Editing a nanobody against the ferrous-iron efflux pump FieF

The starting design was a 113-residue nanobody, modelled with all three CDR loops against FieF from Sporotomaculum syntrophicum. The target sequence may represent just one domain of the pump.

Target: MVALLIVKEAGDLCRNAFDYLLDSKLTDTEEAKIIAVIEKHGDKFKGFHKLKTRKSGNMRHIDFHITVDPYTTALELHEITGCLKKAMWEEFQNTRVNIHVDPVGEEDQ

Starting nanobody: QVQLVESGGGLVQPGRSLRLSCAASGYTDDFYRMAWYRQAPGKQRELVASIWLTGITNYADSVKGRFTISRDNGKNTVYLQMNSLKPEDTAVYYCNVNGSGYWGQGTQVTVSS

In silico complex, binder last:
Amino acid sequence: MVALLIVKEAGDLCRNAFDYLLDSKLTDTEEAKIIAVIEKHGDKFKGFHKLKTRKSGNMRHIDFHITVDPYTTALELHEITGCLKKAMWEEFQNTRVNIHVDPVGEEDQ
Amino acid sequence: QVQLVESGGGLVQPGRSLRLSCAASGYTDDFYRMAWYRQAPGKQRELVASIWLTGITNYADSVKGRFTISRDNGKNTVYLQMNSLKPEDTAVYYCNVNGSGYWGQGTQVTVSS
């Protein structure tokens, strides 16, 4: 009985450590909040893709691409990305947000 | 690689209904936003309806209350239920994923007496 419990506890510990090393993405609840924030501002861009999330210690890393009209000005892009970053910070403390901007037709860059 | 296959178009009388389908494949990312656009001859392609992964929908004013967008996330398929069709709805309808530059051949909808 005790030996089996110890093996179970050691297995759980290894699994948790393995998950941390291989799958450090945010929880499903956190990712749902991230997607909701992006989609709430969806009237400002054509879509988004390549959402990647991870947590390293207390820091959340949120990376994604937004697709925009090719004629969007630099000022408009600054306002759009700034708004998205601010909205993310309001949802999550200790968050680094990287937003890549792709003109329609350049999404694979 | 990326394939968008629209179907369900046809010739119908005003006041009738059609249901469009679009099967998407070959895209290497999640389908966060799926949308229907339409293009009438001599006009620019315009957004008709969109649906986000979270279920948020948006409709052009001209179709609001008549068209319903829905999606089946398990099949990567988006649908457009078009009720109370008008001659003004005549166009080629295209689906779109994530605001991308990928387009299919579209499906023709013609509403005429």
């Amino acid at each position: 009985m005790v030996a089996l419990l110890i093996v179970k506890e050691a297995g759980d510990l290894c699994r948790n450590a393995f998950d941390y090393l291989l799958d450090s993405k945010l929880t499903d609840t956190e990712e749902a909040k991230i997607i909701a924030v992006i989609e709430k501002h969806g009237d400002k861009f054509k879509g988004f893709h390549k959402l990647k999330t991870r947590k390293s210690g207390n820091m959340r890393h949120i990376d994604f691409h937004i697709t925009v009209d090719p004629y969007t000005t630099a000022l408009e892009l600054h306002e759009i990305t700034g708004c998205l970053k601010k909205a993310m910070w309001e949802e999550f403390q200790n968050t680094r947000v990287n937003i890549h901007v792709d003109p329609v037709g350049e999404e694979d860059q | 690689q990326v394939q968008l296959v629209e179907s369900g178009g046809g010739l119908v009388q005003p006041g009738r209904s059609l249901r469009l389908s679009c099967a998407a494949s070959g895209y290497t990312d999640d389908f966060y936003r799926m949308a229907w656009y339409r293009q009438a001859p001599g006009k620019q392609r315009e957004l008709v309806a969109s649906i986000w992964l979270t279920g948020i929908t948006n409709y052009a004013d001209s179709v609001k209350g008549r068209f319903t967008i829905s999606r089946d996330n398990g099949k990567n398929t988006v649908y457009l239920q078009m009720n109370s069709l008008k001659p003004e709805d005549t166009a080629v309808y295209y689906c779109n994923v994530n605001g991308s530059g990928y387009w299919g051949q579209g499906t023709q909808v013609t509403v005429s007496s």

Numbering runs sequentially along each chain, with no antibody scheme. All structures and binding outcomes here were computed, and none was measured in an experiment.

In CDR1, Asp29 lay against target His49 and hydrogen-bonded to the backbone of target Lys50. Binder Tyr32 rested on target Ile35, Phe48 and His49, and binder Arg33 hydrogen-bonded to the backbone of target Lys46. In CDR2, Trp52 covered target Glu39, Gly42 and Phe48, while Leu53 and Thr54 hydrogen-bonded to that same glutamate. In CDR3, Gly101 and Tyr102 hydrogen-bonded to target Glu107 and Asp108, respectively. Each round edited the nanobody and compared it with the best design so far, called the reference.

Round 1, Leu53Gly in CDR2, is worth a look because it impaired predicted binding. Leu53 had made a backbone hydrogen bond to Glu39 on a target helix, and the variant had no reliable pose. Glycine can make the same bond, so the trouble may have been extra flexibility in the loop. The starting design remained the reference.

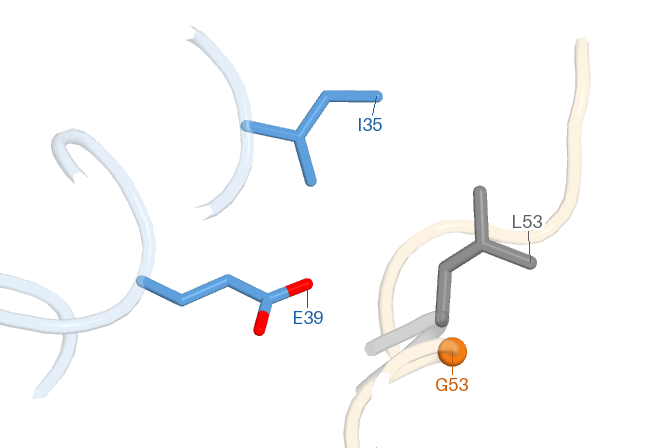
Leu53Gly near target Ile35 and Glu39, with the old side chain in gray, the new in orange and target residues in blue. Throughout, dashed lines are the polar contacts of just the one model drawn; the text follows the consensus of the predictions, so the two can differ.

In round 2, Asp29Lys in CDR1 was favorable for predicted binding. The aspartate's contacts with target His49 and Lys50 disappeared, and the lysine found no lasting partner, though binder Thr54 gained packing against target Ala36. Reversing the charge may have let the nanobody settle differently, but the contacts don't fully explain the gain. This became the reference.

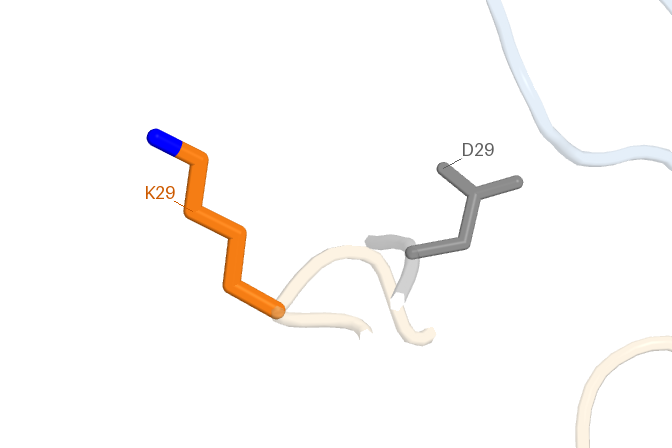
Asp29Lys, with the old binder laid onto the new pose and no target residue close enough to draw.

Carrying Trp52Tyr, Thr54Glu and Gly99Tyr, the round 3 binder was greatly impaired in predicted binding. In the reference, Trp52 spanned target Glu39, Gly42, Phe45 and Phe48, Thr54 bonded to target Glu39, and Gly99 only grazed the surface. No dependable pose emerged. A smaller ring, an acid beside the target's glutamate and new bulk in CDR3 were all plausible causes that this round could not separate. None was kept.

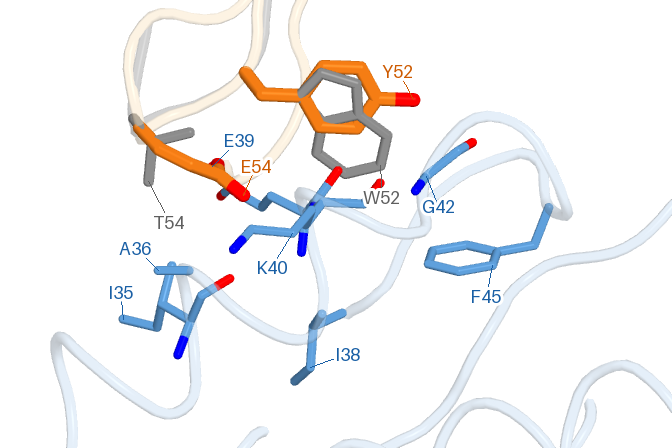
Trp52Tyr and Thr54Glu laid onto the earlier pose, near target Ala36, Glu39, Gly42 and Phe45.

Round 4 combined Arg33Tyr, Asn98Thr and Gly99Tyr, which were expected to weaken binding severely. Binder Arg33 had packed against target Lys46 and bonded to its backbone, while Asn98 and Gly99 in CDR3 skimmed the strand containing it. The variant could not be placed with confidence. Losing arginine's reach or crowding the strand could have been responsible, and the set was dropped.

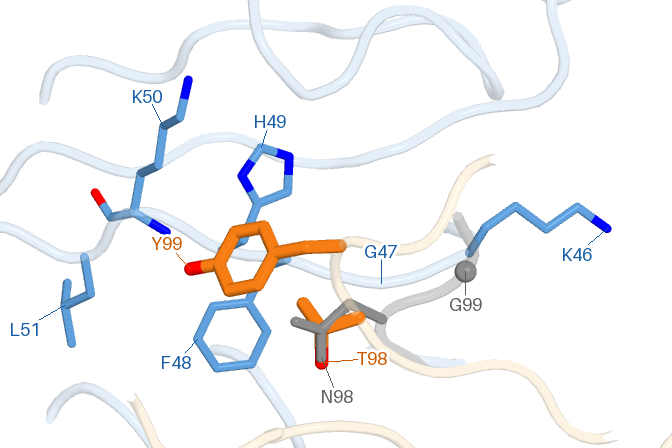
Asn98Thr and Gly99Tyr laid onto the earlier pose, beside target Lys46 through Leu51.

Round 5, Leu53Ser, is worth a look because it greatly improved predicted binding. In the reference, the leucine leaned on target Ile35. Serine gave that up but kept the backbone bond to target Glu39 and added a side-chain hydrogen bond to it. Binder Ile56 also stopped packing on that glutamate. A small hydroxyl donor apparently suited the carboxylate better than a hydrophobic neighbor did, offering something glycine could not. The new reference carried Lys29 and Ser53.

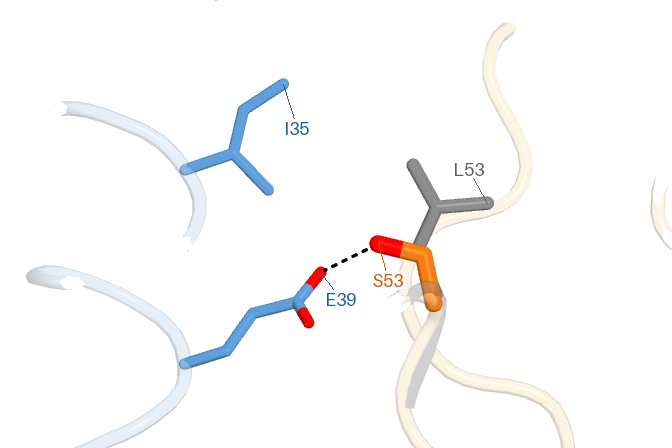
Leu53Ser beside target Ile35 and Glu39.

In round 6, Asn98Arg was unfavorable for predicted binding. Where asparagine had only brushed the target, arginine packed on target His49, made a backbone hydrogen bond to Thr67 and formed a salt bridge with Asp108. Binder Asp30 picked up target His49 and the Lys50 backbone, while binder Tyr32 lost His49. The contacts looked richer and don't account for the decline. The edit was set aside.

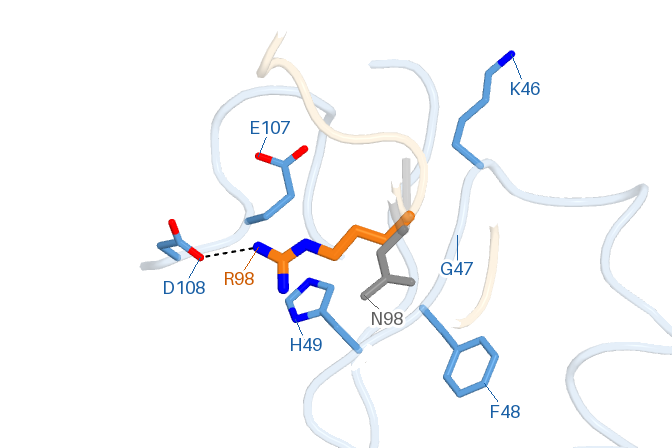
Asn98Arg among target Lys46 through His49, Glu107 and Asp108.

With Thr54Met, Gly99Pro and Ser100Asn, the round 7 binder was much worse than the reference in modelled binding. Methionine still touched target Glu39 but lost threonine's hydrogen bonds to it and the packing on target Ala36. Pro99 and Asn100 held no stable contact. The pose shifted, costing binder Ser53 its backbone bond to Glu39, Gly101 its bond to target Glu107, and Tyr32 its contact with target His49. The thinner hydrogen bonding probably mattered, though no single edit could be blamed. All were discarded.

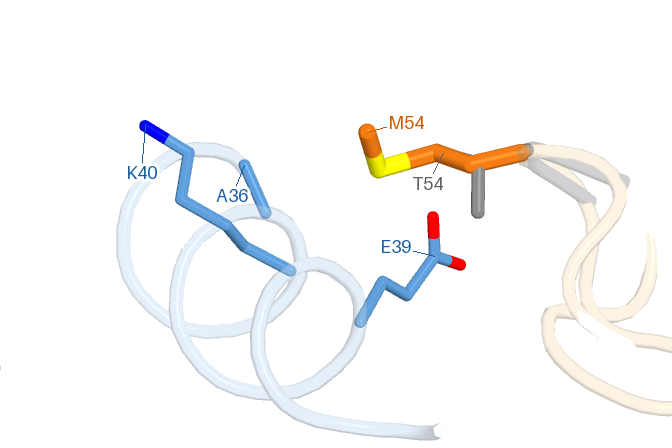
Thr54Met near target Ala36, Glu39 and Lys40, with the old binder laid onto the new pose.

Round 8 tried Ser100Asn alone, and it was expected to weaken binding. The serine had lightly touched target Val104 and Glu107, whereas asparagine made no consistent contact. So small a change says little about the cause. The drop was milder than in round 7, suggesting that the other edits had contributed there. Ser100 stayed.

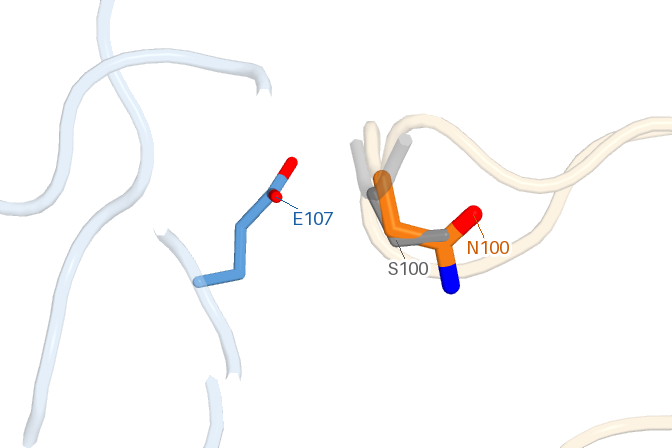
Ser100Asn near target Glu107.

Round 9, Asn98Gly, is worth a look because it sharply impaired predicted binding. Glycine still skimmed target Lys46, Gly47 and Thr67 but no longer reached Phe48 or His49, and binder Tyr32 lost its packing on His49. Even a lightly contacting side chain may have helped fill the interface or hold CDR3 in shape. The reference was unchanged.

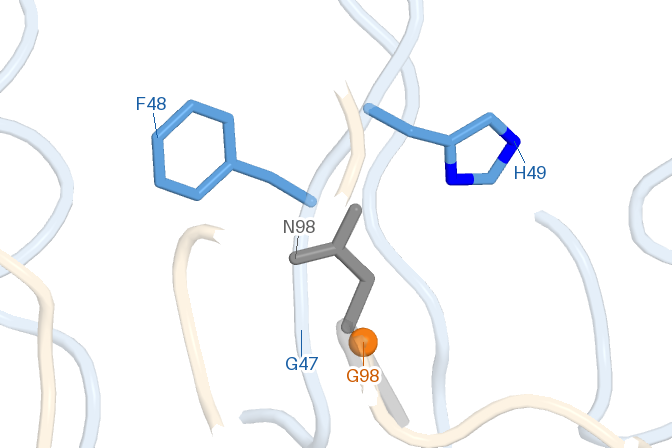
Asn98Gly beside target Gly47, Phe48 and His49.

In round 10, Tyr32Leu was strongly unfavorable for predicted binding. The CDR1 tyrosine had bridged Ile35 on the target helix and Phe48 and His49 on the strand, and the leucine variant gave no trustworthy pose. Hydrophobicity alone seemed insufficient, perhaps because this patch needed a broad, flat ring. Tyr32 was retained.

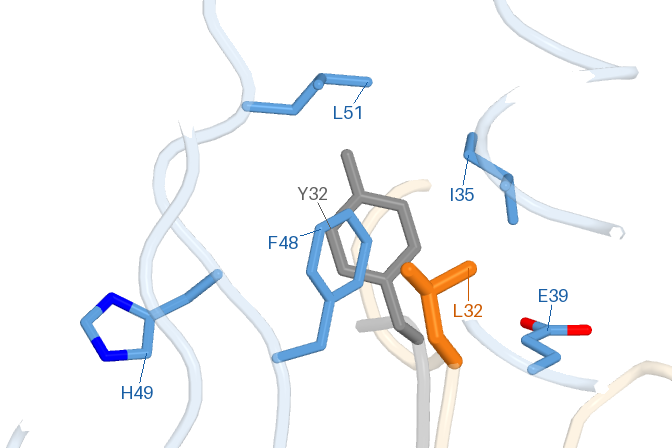
Tyr32Leu near target Ile35, Glu39, Phe48 and His49.

Carrying Trp52Leu, Ser53Gly and Thr54Ala, the round 11 binder fell far below the reference in predicted binding. These edits removed the large ring lying over target Gly42, Phe45 and Phe48, along with both hydroxyls that had bonded to target Glu39. The pose became uncertain. That fit an anchoring role for CDR2 without showing which loss mattered most, and the edits were dropped.

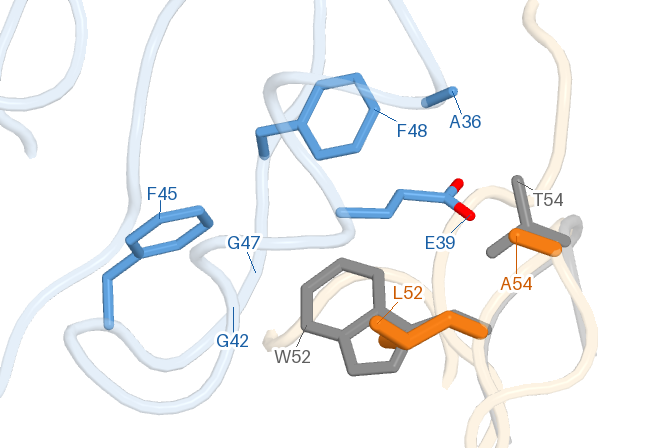
Trp52Leu and Thr54Ala laid onto the earlier pose, near target Glu39, Gly42, Phe45 and Phe48.

Round 12 combined Asn96Gly, Asn98Arg and Ser100Arg in CDR3, and the set was expected to improve binding. Residues that had made faint contact or none now engaged in a shifted pose. Gly96 grazed target Gln109, Arg100 packed on target His49, and Arg98 formed a salt bridge with target Glu106 while lying against Lys46 despite their like charges. Binder Asp30 gained target His49 and the Lys50 backbone, and binder Arg33 added a bond to the backbone of target Phe45. Binder Tyr32 lost His49, and Gly101 lost its bond to target Glu107.

Since Asn98Arg alone had scored worse, its value apparently depended on its neighbors, which may have let the loop present it to a different acid. All three edits entered the reference together.

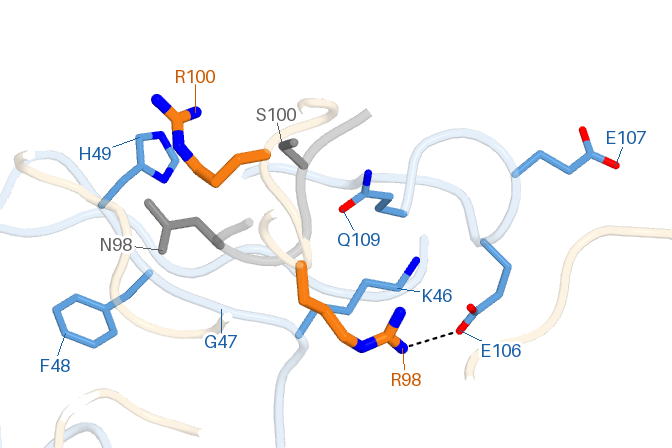
Asn98Arg and Ser100Arg near target Lys46, His49, Glu106 and Glu107.

Round 13, Arg33Asn, is worth a look because it badly impaired predicted binding. The arginine had hydrogen-bonded to the backbone of target Phe45 and Lys46, and no convincing pose survived its replacement. Asparagine can donate hydrogen bonds too, but it is neutral and was probably too short to reach. Arg33 stayed.

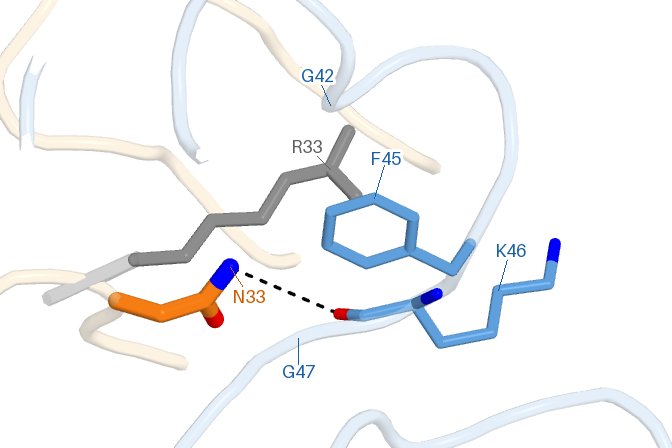
Arg33Asn near target Gly42, Phe45, Lys46 and Gly47.

In round 14, Asp30Leu, Gly96Ala and Arg100Tyr were together highly unfavorable for predicted binding. Binder Asp30 and Arg100 had both rested on target His49, with Asp30 also bonding to the Lys50 backbone, and Gly96 had sat close to target Gln109. The variant had no reliable placement. Leucine cannot make a side-chain hydrogen bond, but the extra methyl at 96 or the ring at 100 could also have hurt. None was carried forward.

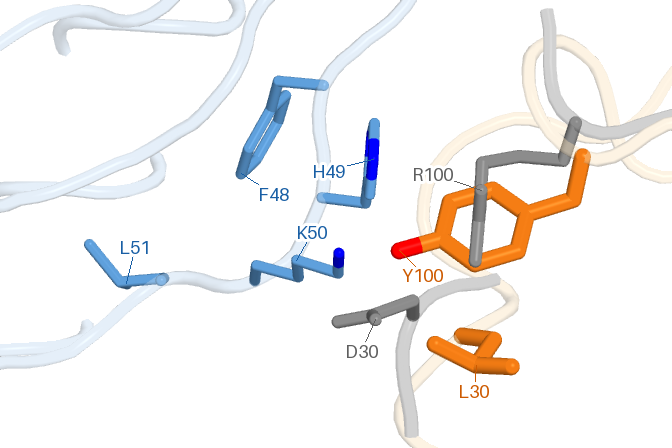
Arg100Tyr and Asp30Leu laid onto the earlier pose, beside target Phe48, His49 and Lys50.

Carrying Arg98Tyr, the round 15 binder was heavily impaired in computed binding. Tyrosine kept the packing on target Lys46 and removed the like-charge pairing, but gave up the salt bridge to target Glu106. Binder Arg33 lost its bond to target Phe45, and framework Tyr37 lost its hold on target Gln109, although binder Tyr32 regained target His49. In this pose, the salt bridge seemed worth more than any repulsion from the lysine. Arg98 was retained.

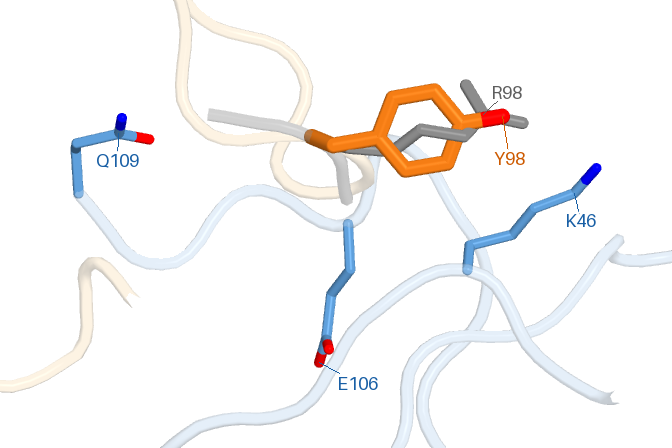
Arg98Tyr near target Lys46, Glu106 and Gln109.

Round 16 tried Gly101Lys, which was expected to leave binding about as it was. Glycine had just grazed target Asp108 and Gln109. Lysine packed against Asp108 without forming a salt bridge, while binder Val97 lost its backbone bond to Gln109. The gain and loss may have cancelled, and the reference stood.

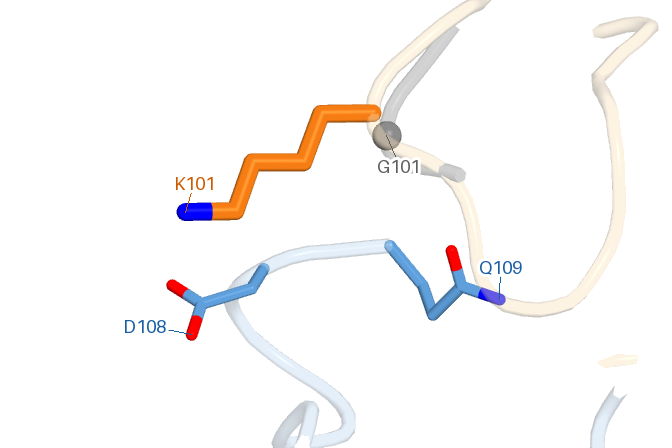
Gly101Lys beside target Asp108 and Gln109.

The best design overall came from round 12 and carried Asp29Lys, Leu53Ser, Asn96Gly, Asn98Arg and Ser100Arg. Its modelled interface was confident, and its predicted binding was far better than the start's.

Final nanobody: QVQLVESGGGLVQPGRSLRLSCAASGYTKDFYRMAWYRQAPGKQRELVASIWSTGITNYADSVKGRFTISRDNGKNTVYLQMNSLKPEDTAVYYCGVRGRGYWGQGTQVTVSS

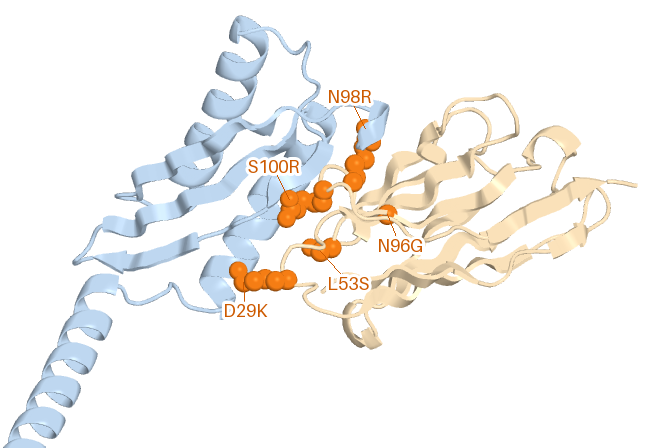
The final complex, with the target pale blue, the binder pale orange and side chains that differ from the start as orange spheres.

For this target, the predictions favored small hydroxyl side chains at binder positions 53 and 54 to meet target Glu39, and aromatic rings at 32 and 52 over the patch around target Ile35, Gly42, Phe45 and Phe48. They also favored a long donor, arginine, at 33 to reach the target backbone at Phe45 and Lys46. The evidence was most direct for 32, 33 and 53, since 52 and 54 were only edited in combinations.

In CDR3, the models preferred Arg98 paired with target Glu106, but only in the company of Gly96 and Arg100. Binder Asp30 and Arg100 covered target His49, while Val97 and framework Tyr37 and Trp103 held target Gln109. Lysine was preferred to aspartate at 29 despite making no steady contact, and was tolerated at 101. The predictions argued against glycine at 53 or 98, leucine at 32, asparagine at 33 or 100, and trading the established Arg98 for tyrosine.